Tuning a minibinder against a DAGKc domain-containing protein

The surface this binder covers is a largely helical patch of aromatic and aliphatic side chains on a DAGKc domain-containing protein from Limosilactobacillus. The binder is a 64-residue miniprotein with three helices. All structures and outcomes here reflect how a computer prediction sees the interface, and none comes from an experiment.

Target sequence: MKKYLFLINPAAGSGKAADVWCLLQTLLAKENVDYDFCFSKHPGHPRAIANDTGKQRKYGCLVVVGGDGTLHEVIDGLYQQAKQEKMMVAYIPAGTGNDFARGYGISTDPRIALQQVLKNDRPWEINIGCFQELNSGKHGIFLNNIGIGFDAAIVHATNHSRLKSFLNYHHLGTLSYIAKAIHVFFTQPTFQTVIKDRTGVVTLSRTFLLITSNHPYIGGGIVLAPDAKIDHHELELVVVEKRNWWSLLVAMLMFAGGRLIYSRQARVVHARKLEYQIGSPQDCQLDGEEPGKMPYYLRLTCDSYPFWEKPL

Starting binder sequence: DDDDEEEETRRRFREFMARYRRAKAEDPGQSEEDWLRRFLEEFEGVPARLLVRLFEEWADEEAR

At the start, binder Y20 and E32 form hydrogen bonds to target W246. The binder's second helix lies across target residues including F186, W245 and L249, while its third meets V250, L253 and M254. Each candidate is made from the working design, meaning the best so far, and is compared with it.

What happens with E to F at position 33, where the binder's glutamate rests against target F186 and W245? The substitution is predicted to be harmful and is set aside. The binder can no longer be placed reliably, so there are no new contacts to explain the loss.

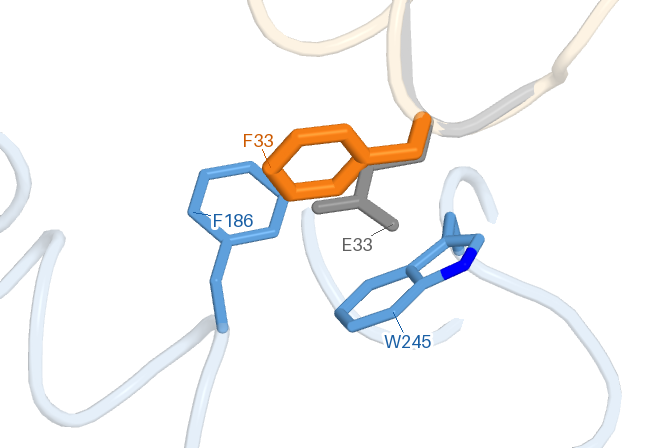
E to F at position 33 is overlaid on the earlier pose near target F186 and W245, with the old side chain gray, the new one orange and target residues blue. Throughout, dashed lines are the polar contacts of just the one model drawn; the text goes by what most predictions agree on, which may be fewer bonds.

How does the binder respond to E to A at position 41, a second-helix site with no consistent target contact? The result is a large predicted gain, and A41 enters the working design. The alanine makes no lasting contact either, so the effect is presumably indirect. It may stabilize the helix or ease repulsion among nearby acidic residues.

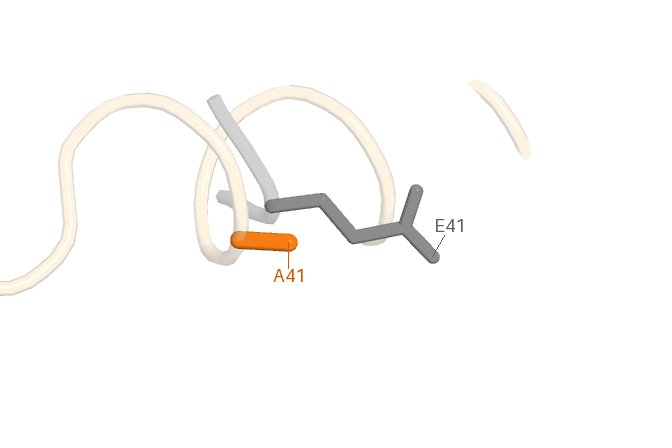
E to A at position 41 is shown, with no target residue near enough to draw.

What follows from combining F to L at position 55, E to L at position 56 and A to E at position 59? Of these third-helix residues, only F55 steadily touches the target, at W246, L249 and V250. Predicted binding is greatly improved, and all three substitutions are kept. L55 holds the same partners, L56 meets target V250 and R264, and E59 forms a hydrogen bond to the backbone of target S247 and a salt bridge with R264. Binder W58 also reaches target W246, although binder L51 leaves target L253. Better packing and new polar bonds may both contribute, but this candidate cannot separate them.

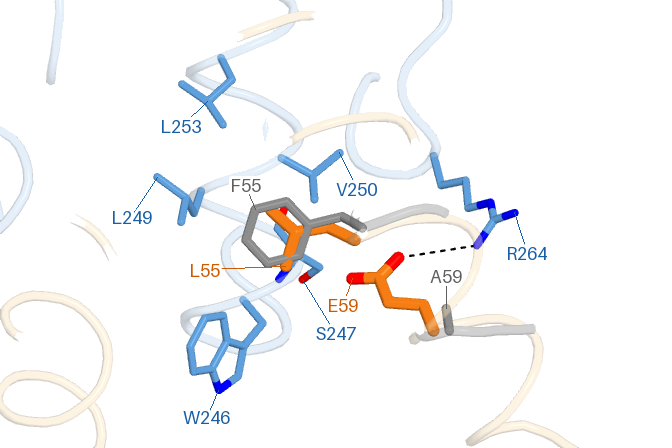
F to L at position 55 and A to E at position 59 appear with target W246, S247, L249, V250 and R264.

What about L to F at position 55 alone, restoring the ring where leucine touches target W246, L249 and V250? This is expected to reduce affinity sharply, so leucine stays. Phenylalanine still meets W246 and V250 but not L249. Binder L51 picks up target L175, while binder L56 loses V250, W58 loses W246 and E59 loses its hydrogen bond to S247. The bulkier ring probably keeps the rest of the helix from settling against the target.

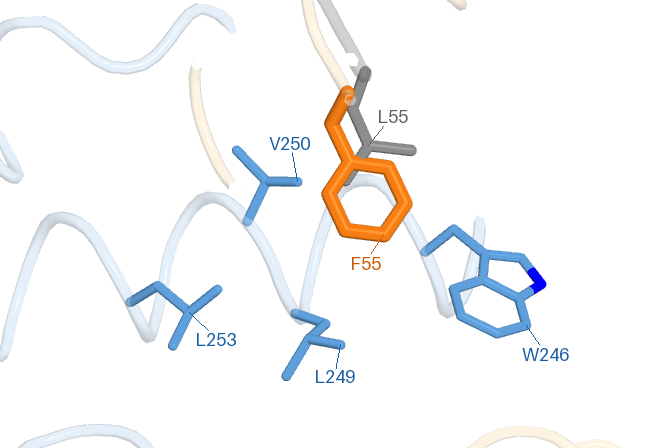
L to F at position 55 is shown among target W246, L249, V250 and L253.

How does R to W at position 37 fare, given that the arginine lies against target F186? It brings a large predicted loss and is dropped. The tryptophan touches target A179 and I182 instead, while binder E32 and L36 lose interactions with W246 and binder L40 parts from F186. Accommodating the rigid indole seems to pull the second helix from its usual partners.

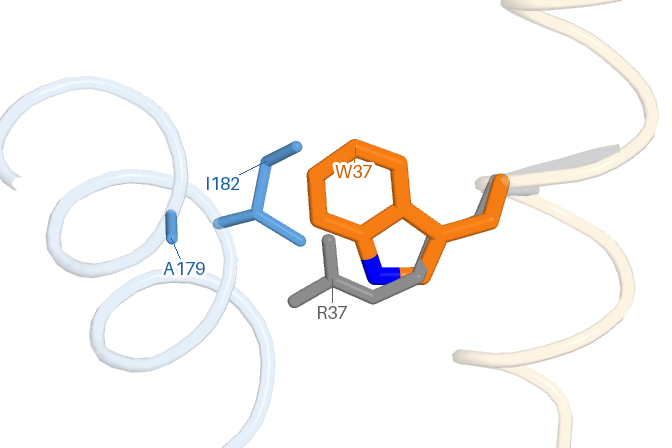
R to W at position 37 appears near target A179 and I182, with the old binder overlaid on the new pose.

What does E to I at position 33 do, replacing a glutamate that now touches target F186? It is predicted to impair binding severely, and E33 remains. Isoleucine touches both F186 and W245, so the contacts do not explain the loss. As with phenylalanine, removing the charge may cost more than nonpolar packing returns.

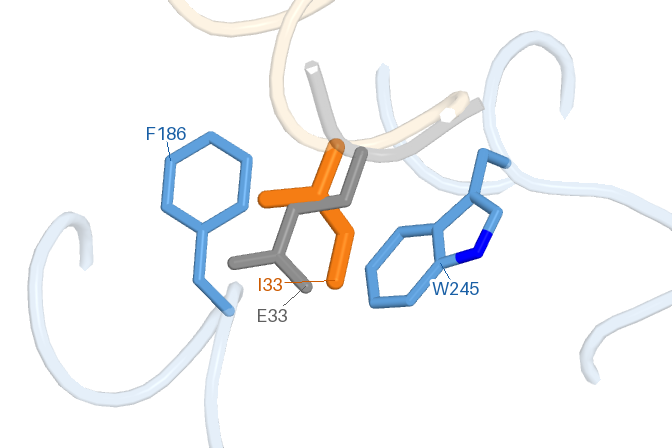
E to I at position 33 is drawn beside target F186 and W245.

What comes of E to D at position 32, E to F at position 33 and E to Q at position 59? Binder E32 touches target W245 and hydrogen-bonds to W246, E33 touches F186, and E59 engages S247 and R264. The set is predicted to be very harmful and is discarded. No dependable binding arrangement emerges. Glutamine cannot form the salt bridge, and F33 was unfavorable earlier, but the blame cannot be apportioned.

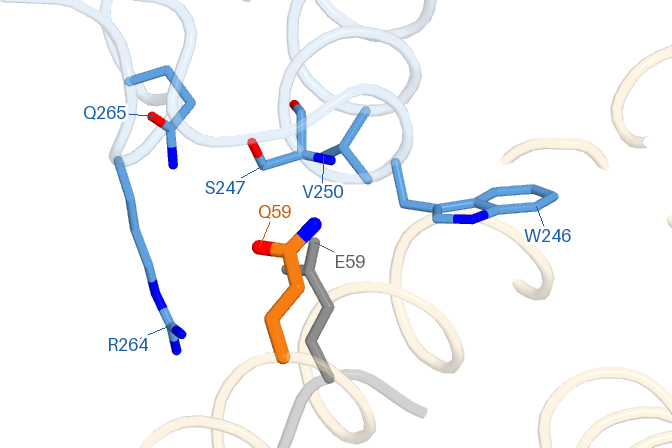
E to Q at position 59 is shown with target W246, S247, V250, R264 and Q265.

What is the effect of L to R at position 40, where leucine sits against target F186? Predicted binding is greatly reduced, and L40 is retained. The prediction fails to settle on a placement, plausibly because a charged group is costly to bury on this nonpolar patch.

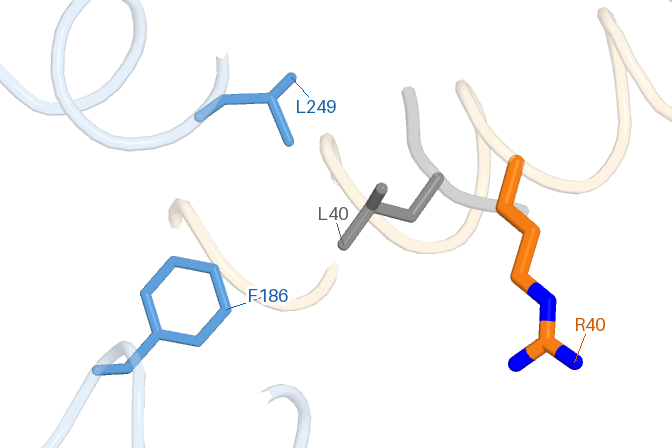
L to R at position 40 appears beside target F186 and L249.

And F to R at position 16, a first-helix residue that only grazes target W246? This candidate is a large predicted loss and is not kept. The arginine finds no stable partner on the target. Binder Y20 and E32 lose their hydrogen bonds to W246 and L36 loses its packing there, while E32 bonds to target W245 and binder W35 meets both target tryptophans. F16 may support the binder's core and thereby position the residues around W246.

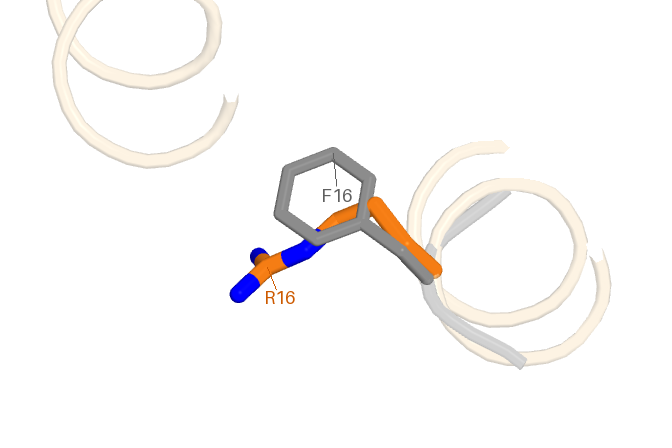
F to R at position 16 is shown with the old binder overlaid on the new pose and no target residue close enough to draw.

How does E to S at position 59 turn out, where the glutamate bonds to the backbone of target S247 and pairs with R264? It is predicted to impair binding greatly, so E59 stays. Serine keeps no regular target contact, probably because it is too short to reach S247 and has no charge to offer R264.

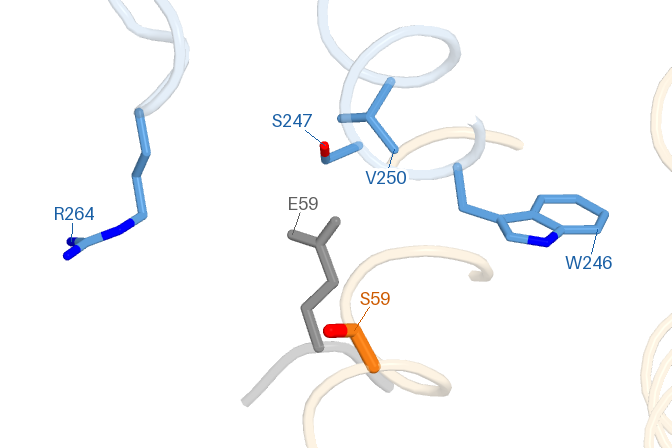
E to S at position 59 is drawn with target W246, S247, V250 and R264.

What happens with F to H at position 39, A to Q at position 48 and D to K at position 60? Binder F39 contacts target W246 and L249, A48 brushes L253, and D60 forms a salt bridge with R264. The combination is expected to reduce affinity greatly and is rejected. The binder sits differently, with H39 lacking a regular contact, Q48 against target F186 and W245, and K60 just reaching T174. Both the loss of a nonpolar ring and the charge reversal near R264 could be responsible.

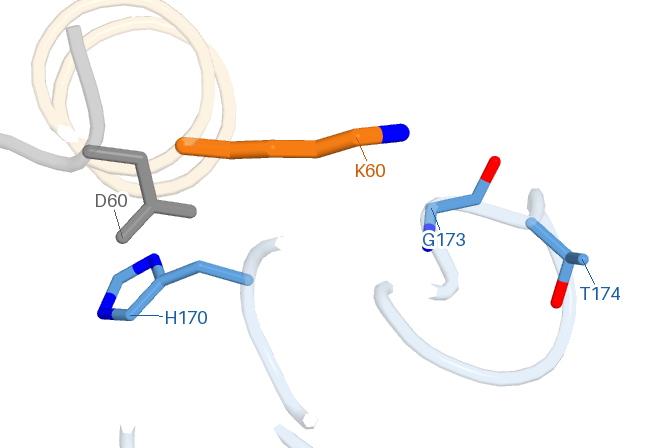
D to K at position 60 appears near target H170, G173 and T174, with the old binder overlaid on the new pose.

What about E to S at position 33, putting a small polar residue where glutamate touches target F186? The outcome is a large predicted loss, and E33 is retained. Serine touches F186 and W245, so the contacts again offer no explanation. Three very different neutral replacements have fared poorly, suggesting that the charge matters.

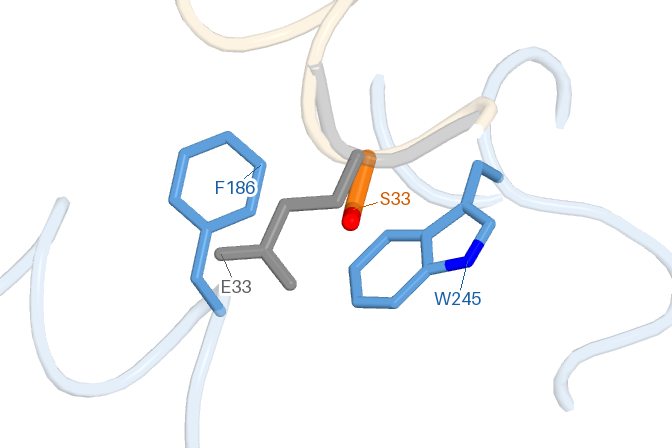
E to S at position 33 is shown beside target F186 and W245.

What does L to V at position 36 do, where leucine lies among target F185, F186, W245, W246 and L249? It is predicted to be helpful, and V36 joins the working design. Valine keeps every partner except F185. Binder E32 trades its hydrogen bond to W246 for one to the backbone of W245 and now rests against W246. Binder E33 regains W245, while E59 loses its packing against S247. The shorter side chain may let the helix nestle closer to the two tryptophans.

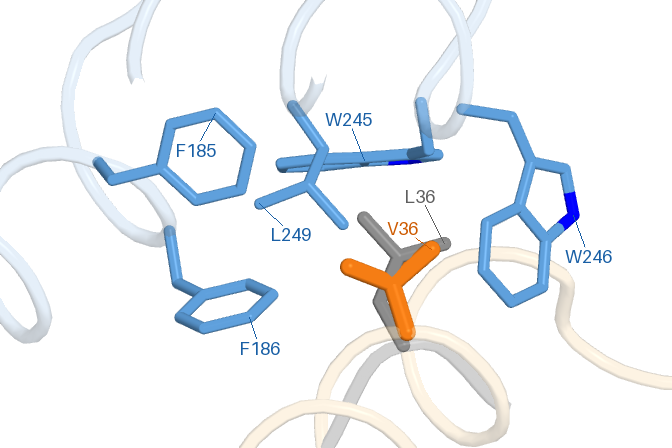
L to V at position 36 appears among target F185, F186, W245, W246 and L249.

How do R to M at position 37, L to M at position 56 and D to H at position 60 fare together? Binder R37 touches target F186, L56 touches V250 and R264, and D60 pairs with R264. Predicted binding is reduced, and the set is dropped. The methionines keep F186 and V250 respectively, but M56 and H60 miss R264, and binder E59 loses its salt bridge too. Releasing R264 is a likely cause, though no single substitution is isolated.

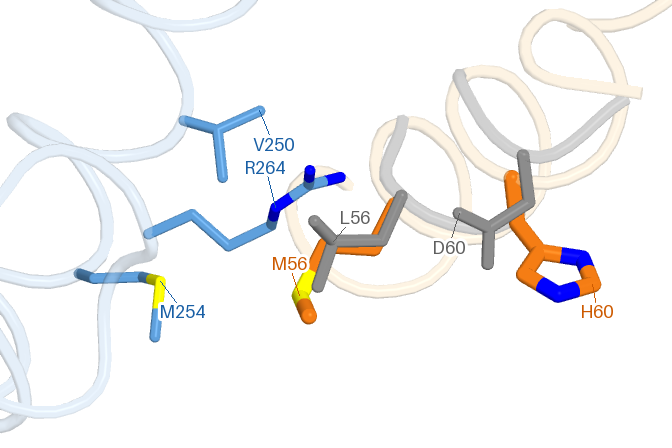
L to M at position 56 and D to H at position 60 are drawn with target V250, M254 and R264.

What follows from E to R at position 32, E to I at position 33 and A to G at position 48? The two glutamates together cover target F186, W245 and W246, while A48 skims L253. The candidate is predicted to be very harmful and is discarded. No reliable placement remains to inspect. I33 was already unfavorable alone, and the charge reversal or the helix-weakening glycine may add to the cost.

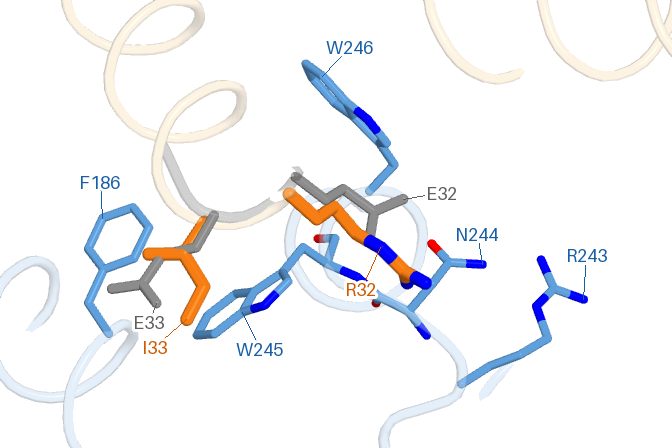
E to R at position 32 and E to I at position 33 are overlaid on the earlier pose near target F186, R243, N244, W245 and W246.

And E to D at position 32, R to D at position 49 and L to E at position 56? Binder E32 engages target W245 and W246, R49 grazes R259, and L56 touches V250 and R264. Predicted binding is essentially unchanged, and the working design stays as it is. D32 keeps only packing against W245, D49 still grazes R259, and E56 holds both partners while adding a salt bridge to R264. That bridge may offset the lost hydrogen bond, or each change may matter little.

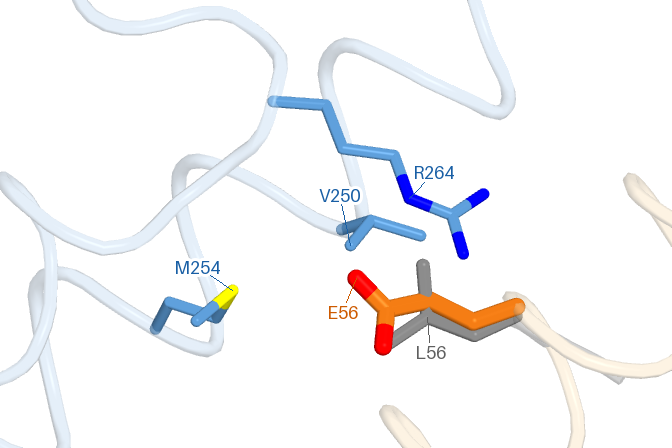
L to E at position 56 is shown with target V250, M254 and R264.

What comes of F to M at position 16, Y to T at position 20 and E to S at position 32? Binder F16 brushes target W246, Y20 lies against it and hydrogen-bonds to it, and E32 engages both tryptophans. The set is expected to reduce affinity sharply and is not kept. The binder shifts, with M16 and T20 lacking steady contacts and S32 against target F186 and W245. Binder W35 reaches both tryptophans, but V36 leaves W246 for I182, E33 loses W245 and R37 loses F186. Together the substitutions probably dismantle the pocket around W246.

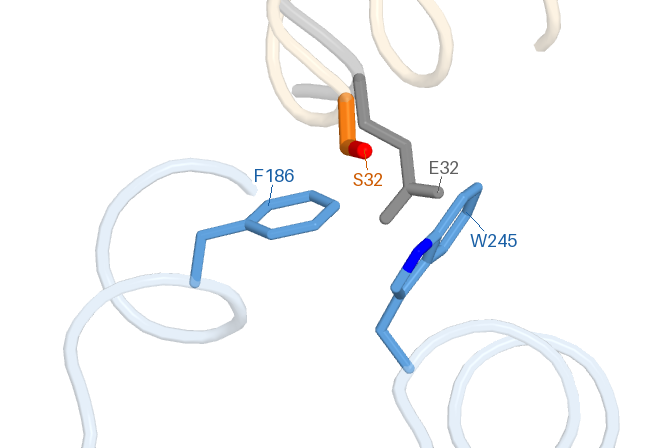
E to S at position 32 appears beside target F186 and W245, with the old binder overlaid on the new pose.

The best design overall carries L to V at position 36, E to A at position 41, F to L at position 55, E to L at position 56 and A to E at position 59. Its predicted binding is greatly improved over the start, and its interface is modelled with confidence.

Final binder sequence: DDDDEEEETRRRFREFMARYRRAKAEDPGQSEEDWVRRFLAEFEGVPARLLVRLLLEWEDEEAR

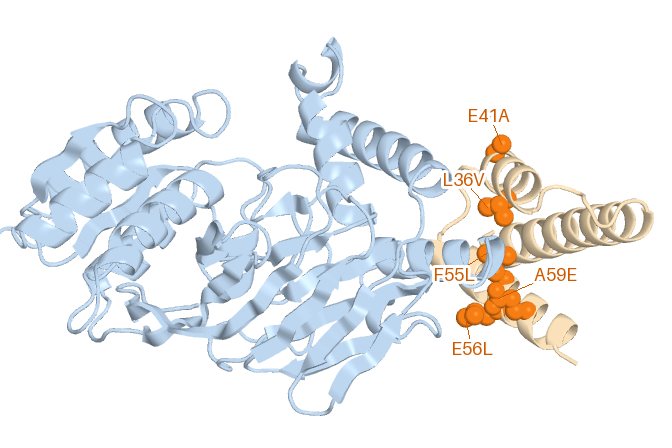
The final complex is shown with the target pale blue, the binder pale orange and the side chains that differ from the start as orange spheres.

The predictions favor a binder that surrounds target W246, here with M17, Y20, E32, V36, F39, L55 and W58, the tyrosine adding a hydrogen bond. Modest size suits the center, with valine preferred to leucine at position 36 and leucine to phenylalanine at 55. Nonpolar L40 and V52 cover the neighboring hydrophobic surface. At the edge, the predictions favor acidic residues facing target R264, most clearly E59, accompanied by D60. They also favor F16, E33 and A41, for reasons that may be indirect. They argue against bulky rings at positions 33, 37 and 55, arginine at 16 or 40, and neutral replacements for the glutamates at 33 and 59.